Designing a minibinder against a PIN domain-containing protein

A lone arginine on a loop stood out in an otherwise helical site on this PIN domain-containing protein from a Deltaproteobacteria bacterium. The helices offered a phenylalanine-rich hydrophobic patch and several acidic side chains. All structures and outcomes described here were computed, and none was tested by experiment.

Target sequence: MKIFFDTNVLIAAFIVRGTCSELFDHCLVEHKIYISQWVLDELYEKLVRKFCFPKAKVDQIVSFICKNTEMITYTPLSTPICRDSDDDHVLASAVSGNVDCLISGDEDLLVLKNFQGLPIIRPGDFWRFEKEKTGL

Starting binder (94 residues): MNAYEWYERALRELLEEFADKMSPEKRRKVQILIDVMFLIVGPEEIDEDYADLIARLKKMALGDDPEYEAFIREAERLRDIGKERIKAARAARQ

Predicted structure:
């Protein structure tokens, strides 16, 4: 499957061991992870500024992501959809990539449930989604 | 070198030794898990990360795959060696 990760899910994968890191590892191995330049730029900024990672480590993380994921070019949404305009960039990225799902913990995205045929699901719900899509 | 750097190198060398014992696709999957594990982990969390890597490798072996199981056994041996290196280093500081 083609899986688009919300920026905050991707960040969570690198700051602590847990659900997001397990999901990231699994999707790297068994699926294809899609990102956009918006997601990558936001990831870099938050890891450096909010979580105070050394820039050299963030460079390694970004290099790993670029090597192991598919970068997409996205078209902005024609109208605002989300309360937070940053979420509109994530949503536009996932729709433009023609991916199988968007994984997010953000309630403003999750409330949409399905946008233009794109399922939006919680990290913890991915395993059920995967089973339903792949038939086991 | 510290125990973190030692274990990373040891696992990468072990994977190279498995070039004729593991299919290219399986080696690629193990390589990805090693790479991402050592991006997330700081030196202070080494014991927890050893267990986490082993647990992740074991999930891949749930299909009764002897190639992954063989690699996991050696990775567990390296984990035990790494823990002994930490103990020896602490004792030497006394």
């Amino acid at each position: 499957m083609k899986i688009f990760f919300d920026t905050n899910v991707l960040i969570a994968a690198f700051i602590v061991r847990g659900t997001c890191s397990e999901l990231f590892d699994h999707c790297l191995v068994e699926h294809k992870i899609y990102i956009s330049q918006w997601v990558l730029d936001e990831l870099y900024e938050k890891l450096v500024r909010k979580f105070c990672f050394p820039k050299a480590k963030v460079d390694q993380i970004v290099s790993f992501i670029c090597k192991n994921t598919e970068m997409i070019t996205y078209t902005p949404l024609s109208t605002p959809i989300c309360r937070d305009s940053d979420d509109d960039h994530v949503l536009a990225s996932a729709v433009s990539g023609n991916v199988d799902c968007l994984i997010s913990g953000d309630e403003d995205l999750l409330v949409l449930k399905n946008f233009q045929g794109l399922p939006i699901i919680r990290p913890g719900d991915f395993w059920r989604f995967e089973k339903e899509k792949t038939g086991l | 070198m510290n125990a973190y750097e030692w274990y990373e190198r040891a696992l990468r060398e072990l994977l190279e030794e498995f070039a004729d014992k593991m299919s290219p696709e399986k080696r690629r999957k193990v390589q990805i898990l090693i790479d991402v594990m050592f991006l997330i982990v700081g030196p202070e969390e080494i014991d927890e990360d050893y267990a986490d890597l082993i647990a992740r490798l074991k999930k891949m072996a749930l299909g009764d795959d002897p190639e992954y199981e063989a690699f996991i056994r050696e990775a567990e041996r390296l984990r035990d060696i790494g823990k002994e290196r930490i103990k020896a280093a602490r004792a030497a500081r006394q």

At the start, the binder's second helix lay against the target's Phe14, Phe24, Leu28, Val29 and Phe64, while its third helix faced Arg17, Glu22 and Asp25. Each design was made from the current lead, the best so far, and compared with it. All substitutions were in the binder.

Design 1. The predicted effect of I40R on binding was strongly favorable. Ile40, on the second helix, had touched only the target's Phe14. Arginine kept that contact, reached Ser21, hydrogen-bonded to the Ala13 backbone and formed a salt bridge with Asp25. Its long stem and charged tip probably suited this border between hydrophobic and acidic surface. This design became the lead.

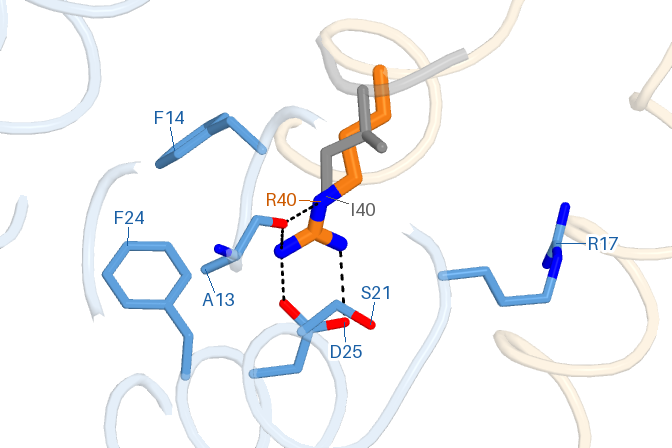
I40R near the target's Ala13, Phe14, Ser21 and Asp25, with the old side chain gray, the new one orange and target residues blue. Dashes in these pictures mark polar contacts in a single prediction; the text follows the consensus of the predictions, so the two can differ.

Design 2. Introduced into this binder, R40Q was a predicted setback for binding. Glutamine retained the target's Ala13 and Phe14 but lost Ser21, and the salt bridge with Asp25 became a neutral hydrogen bond. Charge and reach both seemed to matter, and Arg40 stayed.

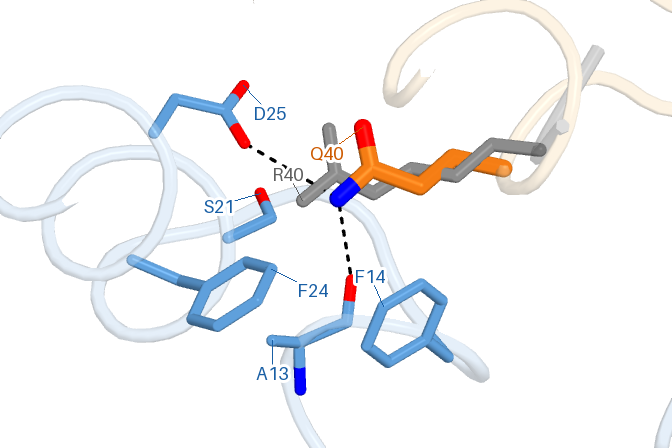
R40Q near the target's Ala13, Phe14, Ser21 and Asp25.

Design 3. Together, D35E, Y50F and L53E amounted to a computed loss for binding. Glu35 still lay against the target's Phe64 and added a salt bridge with Lys67. On the third helix, position 50 made no lasting contact either way, while Glu53, unlike leucine, reached Arg17 but sat near the like-charged Asp25. Binder Glu45 also lost its salt bridge with Arg17. No single substitution could be blamed, and none was kept.

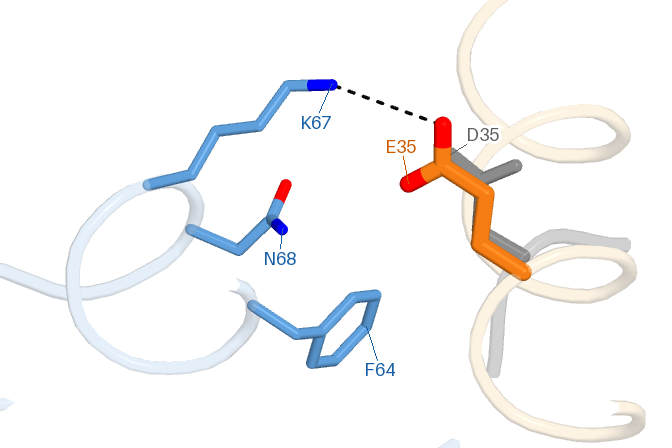
D35E near the target's Phe64, Lys67 and Asn68.

Design 4. With V36A, the binder was predicted to be on par with the current lead. Val36, on the second helix, had touched the target's Phe14, Phe24 and Phe64, whereas alanine reached only Phe64. The contacts did not explain why this cost so little. The lead kept valine.

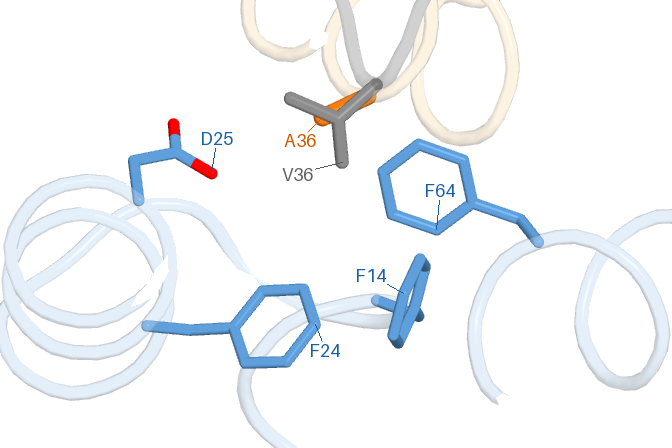
V36A near the target's Phe14, Phe24 and Phe64.

Design 5. The modelled outcome of K29I for engagement of the target was a loss. Lys29, on the second helix, had formed a salt bridge with the target's Glu30 and a hydrogen bond to the Val29 backbone. Isoleucine still rested on Val29 but could make neither polar link, which probably explained the decline. Lys29 was retained.

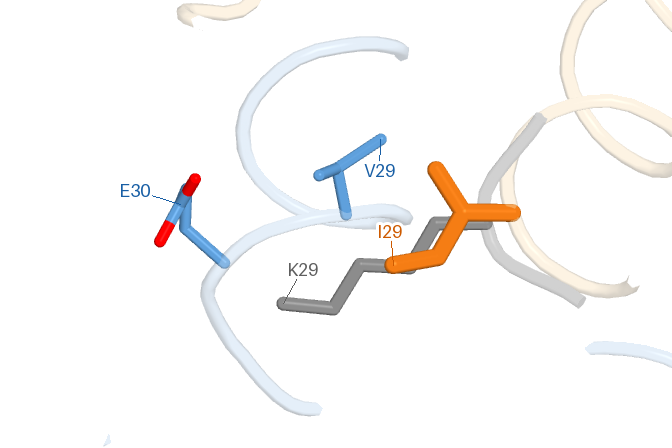
K29I near the target's Val29 and Glu30.

Design 6. Combining Y50F, L53E and L57K was predicted to strengthen binding. None of these third-helix positions had held a lasting contact in the lead. Now binder Lys57 formed salt bridges with the target's Glu22 and Asp25, Glu53 paired with Arg17, and Phe50 grazed Arg17. Binder Asp47 also paired with Arg17, replacing Glu45 and Asp49. Lys57 may have offset the closeness of Glu53 to the two target acids, but the comparison with design 3 could not isolate it, since that design also carried D35E. All three substitutions entered the lead.

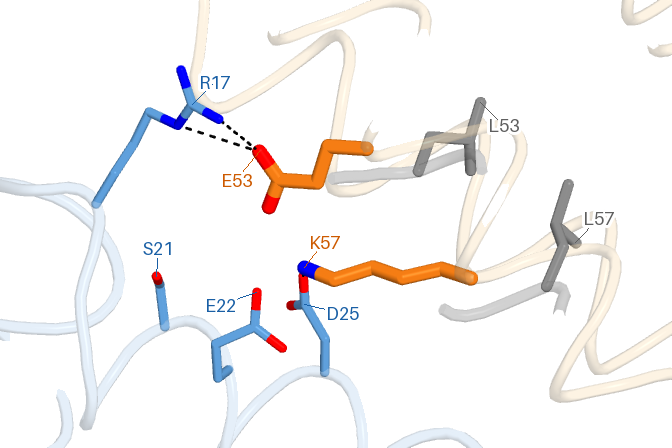
L57K and L53E near the target's Arg17, Glu22 and Asp25.

Design 7. The computed effect of K29W on binding was strongly unfavorable. Tryptophan touched the target's Val29 but gave up the Glu30 salt bridge, and binder Arg28 lost its hydrogen bond to the Val29 backbone. As with isoleucine, hydrophobic contact seemed a poor exchange for charge, and the lead was unchanged.

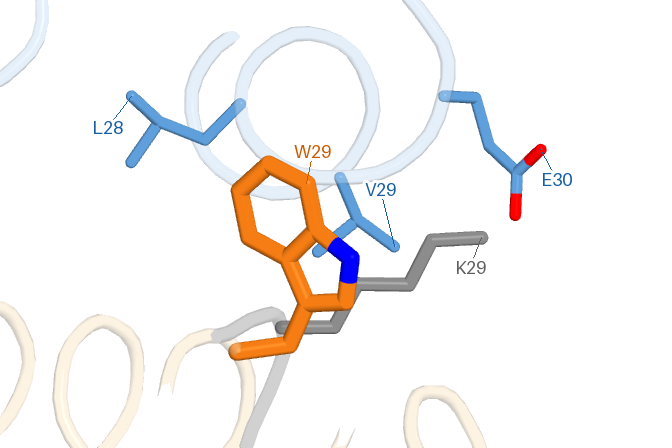
K29W near the target's Leu28, Val29 and Glu30.

Design 8. Introduced together, I32T, V36E and R40D were a major predicted setback. In the lead, Ile32 had touched the target's Leu28, Val36 the hydrophobic patch, and Arg40 Asp25. The new binder could not be placed reliably, so its contacts were unknown. Polar groups facing the patch and an acid facing Asp25 were plausible causes, though inseparable here. All three were dropped.

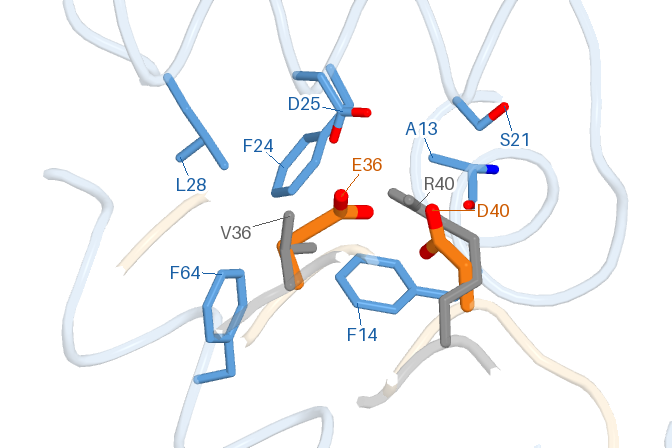
V36E and R40D with the target's Phe14, Phe24, Asp25, Leu28 and Phe64.

Design 9. V36A, repeated on the newer lead, came out as a large predicted loss. Valine here touched the target's Leu28 as well as Phe14, Phe24 and Phe64, and alanine again kept only Phe64. Binder Leu39 also lost contact with Ile61. Given the neutral result in design 4, the value of valine apparently depended on the surrounding interface. Val36 stayed.

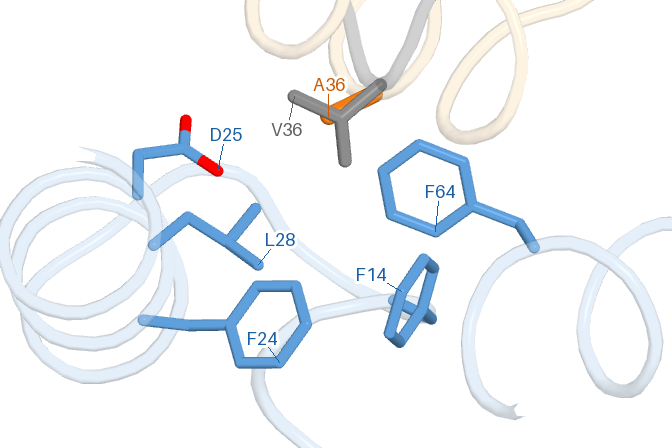
V36A near the target's Phe14, Phe24, Leu28 and Phe64.

Design 10. M60K gave a binder predicted to be better than the current lead. Met60, on the third helix, had no lasting target contact, and lysine only brushed the target's His26. The contacts did not explain the gain, although extra positive charge may have suited the acidic surface nearby. This design became the lead.

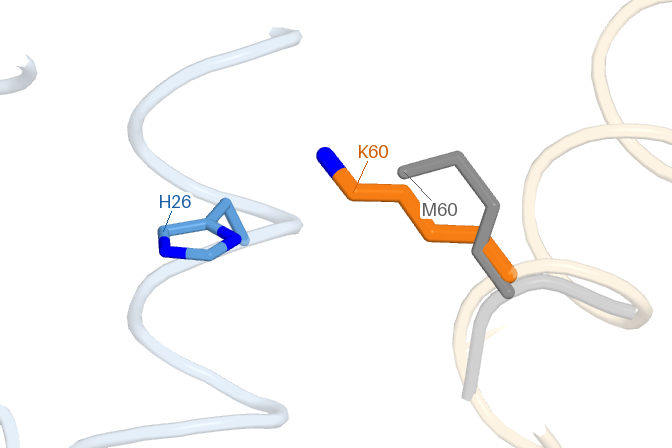
M60K near the target's His26.

Design 11. The modelled outcome of L33A, E53K and K60I was a large loss of engagement. Ala33 gave up leucine's contact with the target's Val29, Lys53 replaced a salt bridge to Arg17 with a like-charge approach, and Ile60 no longer reached His26. Binder Val36 also lost Phe14 and Phe24. Any of the three might have contributed, and none was kept.

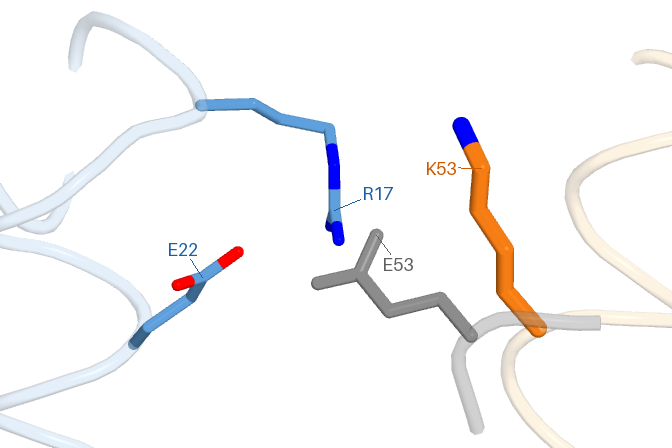
E53K near the target's Arg17 and Glu22.

Design 12. R28K, V36A and R56E together were expected to weaken binding sharply. Lys28 lacked arginine's hydrogen bond to the target's Val29 backbone, and Ala36 reached only Phe64. Glu56 lost the salt bridge with Glu22, as did neighboring binder Lys57. Since V36A alone had been costly in design 9, the share of the other two was unclear. The lead stood.

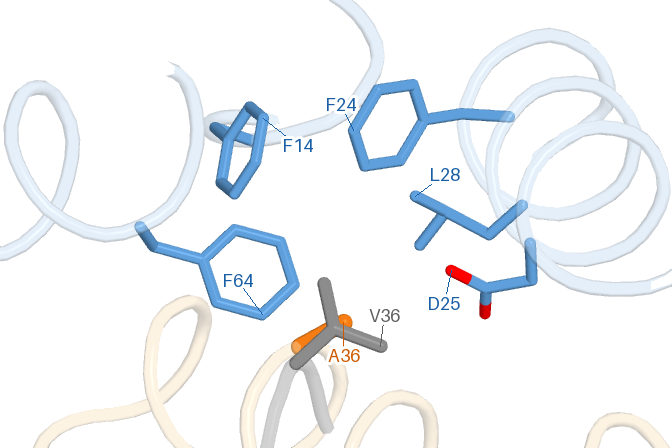
V36A with the target's Phe14, Phe24, Leu28 and Phe64.

Design 13. The predicted effect of L33F was strongly unfavorable. Phenylalanine kept leucine's contact with the target's Val29 and added Asp25, but binder Val36 lost Leu28 and Arg40 lost Ser21. The ring may have shifted the second helix while offering little to an acidic neighbor. Leu33 was retained.

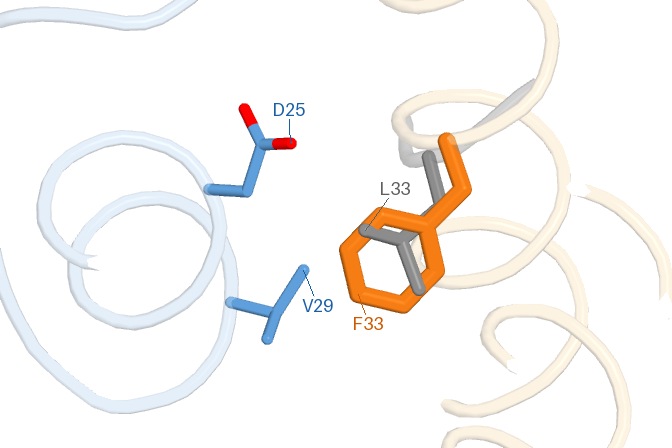
L33F near the target's Asp25 and Val29.

Design 14. In this binder, R40K was a computed setback. Lysine preserved the salt bridge with the target's Asp25, touched Phe14 and hydrogen-bonded to Ser21, but lost the Ala13 backbone bond. Glutamine had kept that bond without the charge, so arginine's advantage probably lay in supplying both. Arg40 stayed.

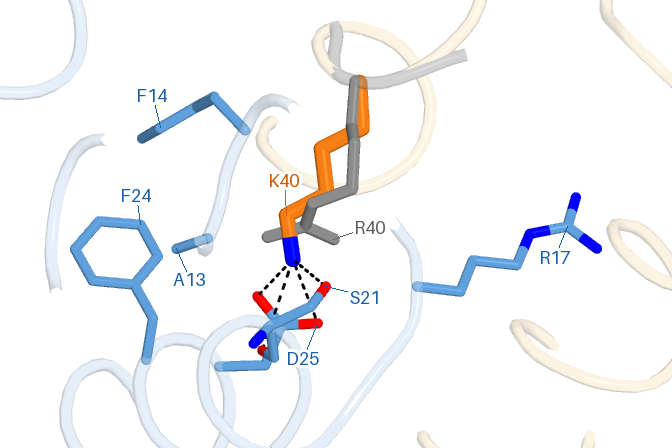
R40K near the target's Ala13, Phe14, Ser21 and Asp25.

Design 15. L39I proved a non-event for predicted binding. Like leucine, isoleucine at this second-helix position touched the target's Gln60, Ile61 and Phe64. It gained Phe14 but lost the packing and backbone hydrogen bond with the target's Lys57. An aliphatic side chain of equal size seemed acceptable, and the lead kept leucine.

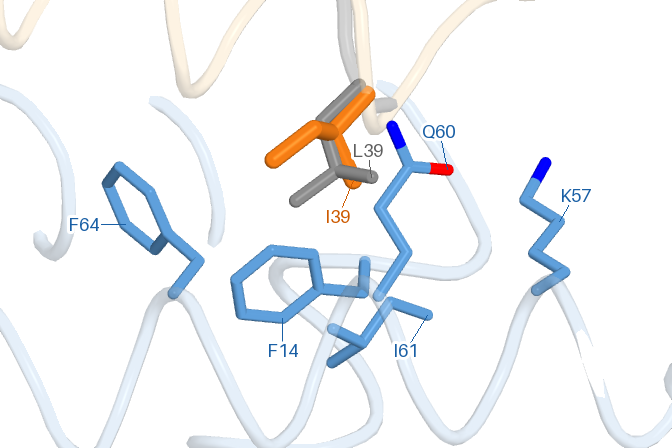
L39I near the target's Phe14, Lys57, Gln60, Ile61 and Phe64.

Design 16. L39F gave a binder predicted to be much poorer than the current lead. Phenylalanine also traded the target's Lys57 for Phe14, and binder Val36 lost its own Phe14 contact. Because isoleucine had reached the same residues harmlessly, ring bulk was the likelier problem. Leu39 stayed.

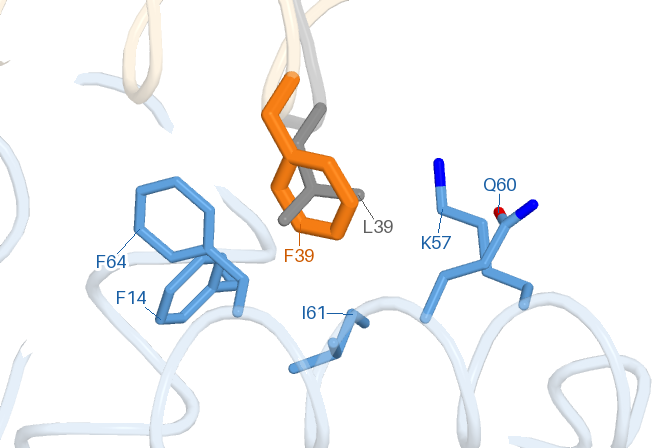
L39F with the target's Phe14, Lys57, Gln60, Ile61 and Phe64.

Design 17. The computed outcome of F50Q for target engagement was a large loss. Both side chains only grazed the target's Arg17, yet with glutamine, binder Asp47 and Glu53 lost their salt bridges to it. The aromatic ring may have helped position those acids. The substitution was not kept.

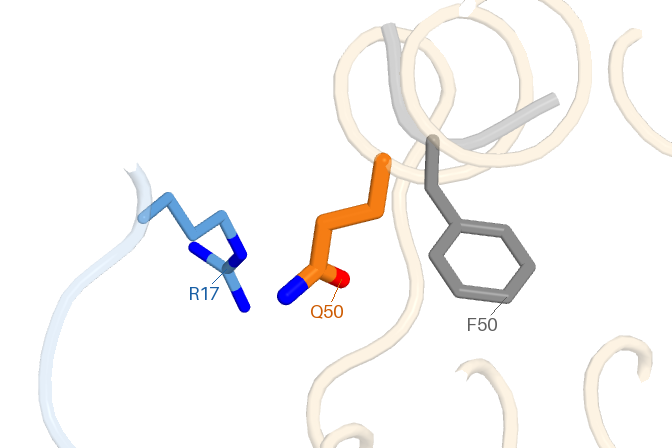
F50Q near the target's Arg17.

The best overall was design 10, carrying I40R, Y50F, L53E, L57K and M60K. It had a confidently modelled interface and was predicted to bind far better than the starting binder.

Final sequence: MNAYEWYERALRELLEEFADKMSPEKRRKVQILIDVMFLRVGPEEIDEDFADEIARKKKKALGDDPEYEAFIREAERLRDIGKERIKAARAARQ

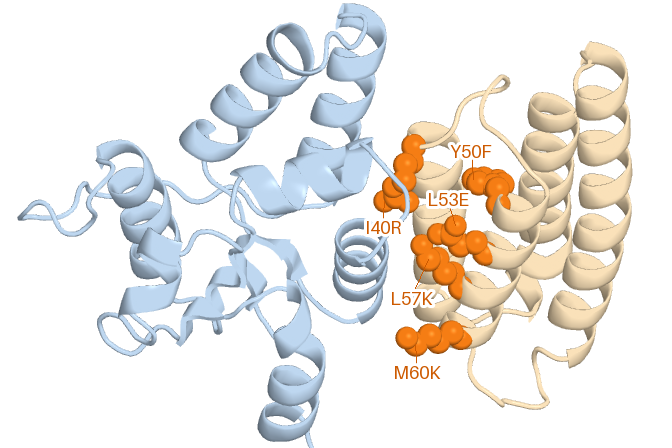
The final complex, with the target pale blue, the binder pale orange and side chains differing from the start as orange spheres.

For this target, the predictions favored moderately sized aliphatic side chains on the binder's second helix: Val36 against the phenylalanine patch, leucine or isoleucine at 39, and Ile32 and Leu33 beside the target's Leu28 and Val29. Around them, they favored matched charges: binder Arg40 spanning the target's Ala13 backbone and Asp25, Lys29 facing Glu30, Arg56 and Lys57 facing the Glu22 and Asp25 pair, and Asp47 and Glu53 facing Arg17, though the last four were never tested singly. Binder Phe50 and Lys60 were preferred despite little direct contact. The predictions argued against aromatic rings at binder positions 29, 33 and 39, losing the charge at 29 or 40, glutamine at 50, and shrinking Val36 in the later interface.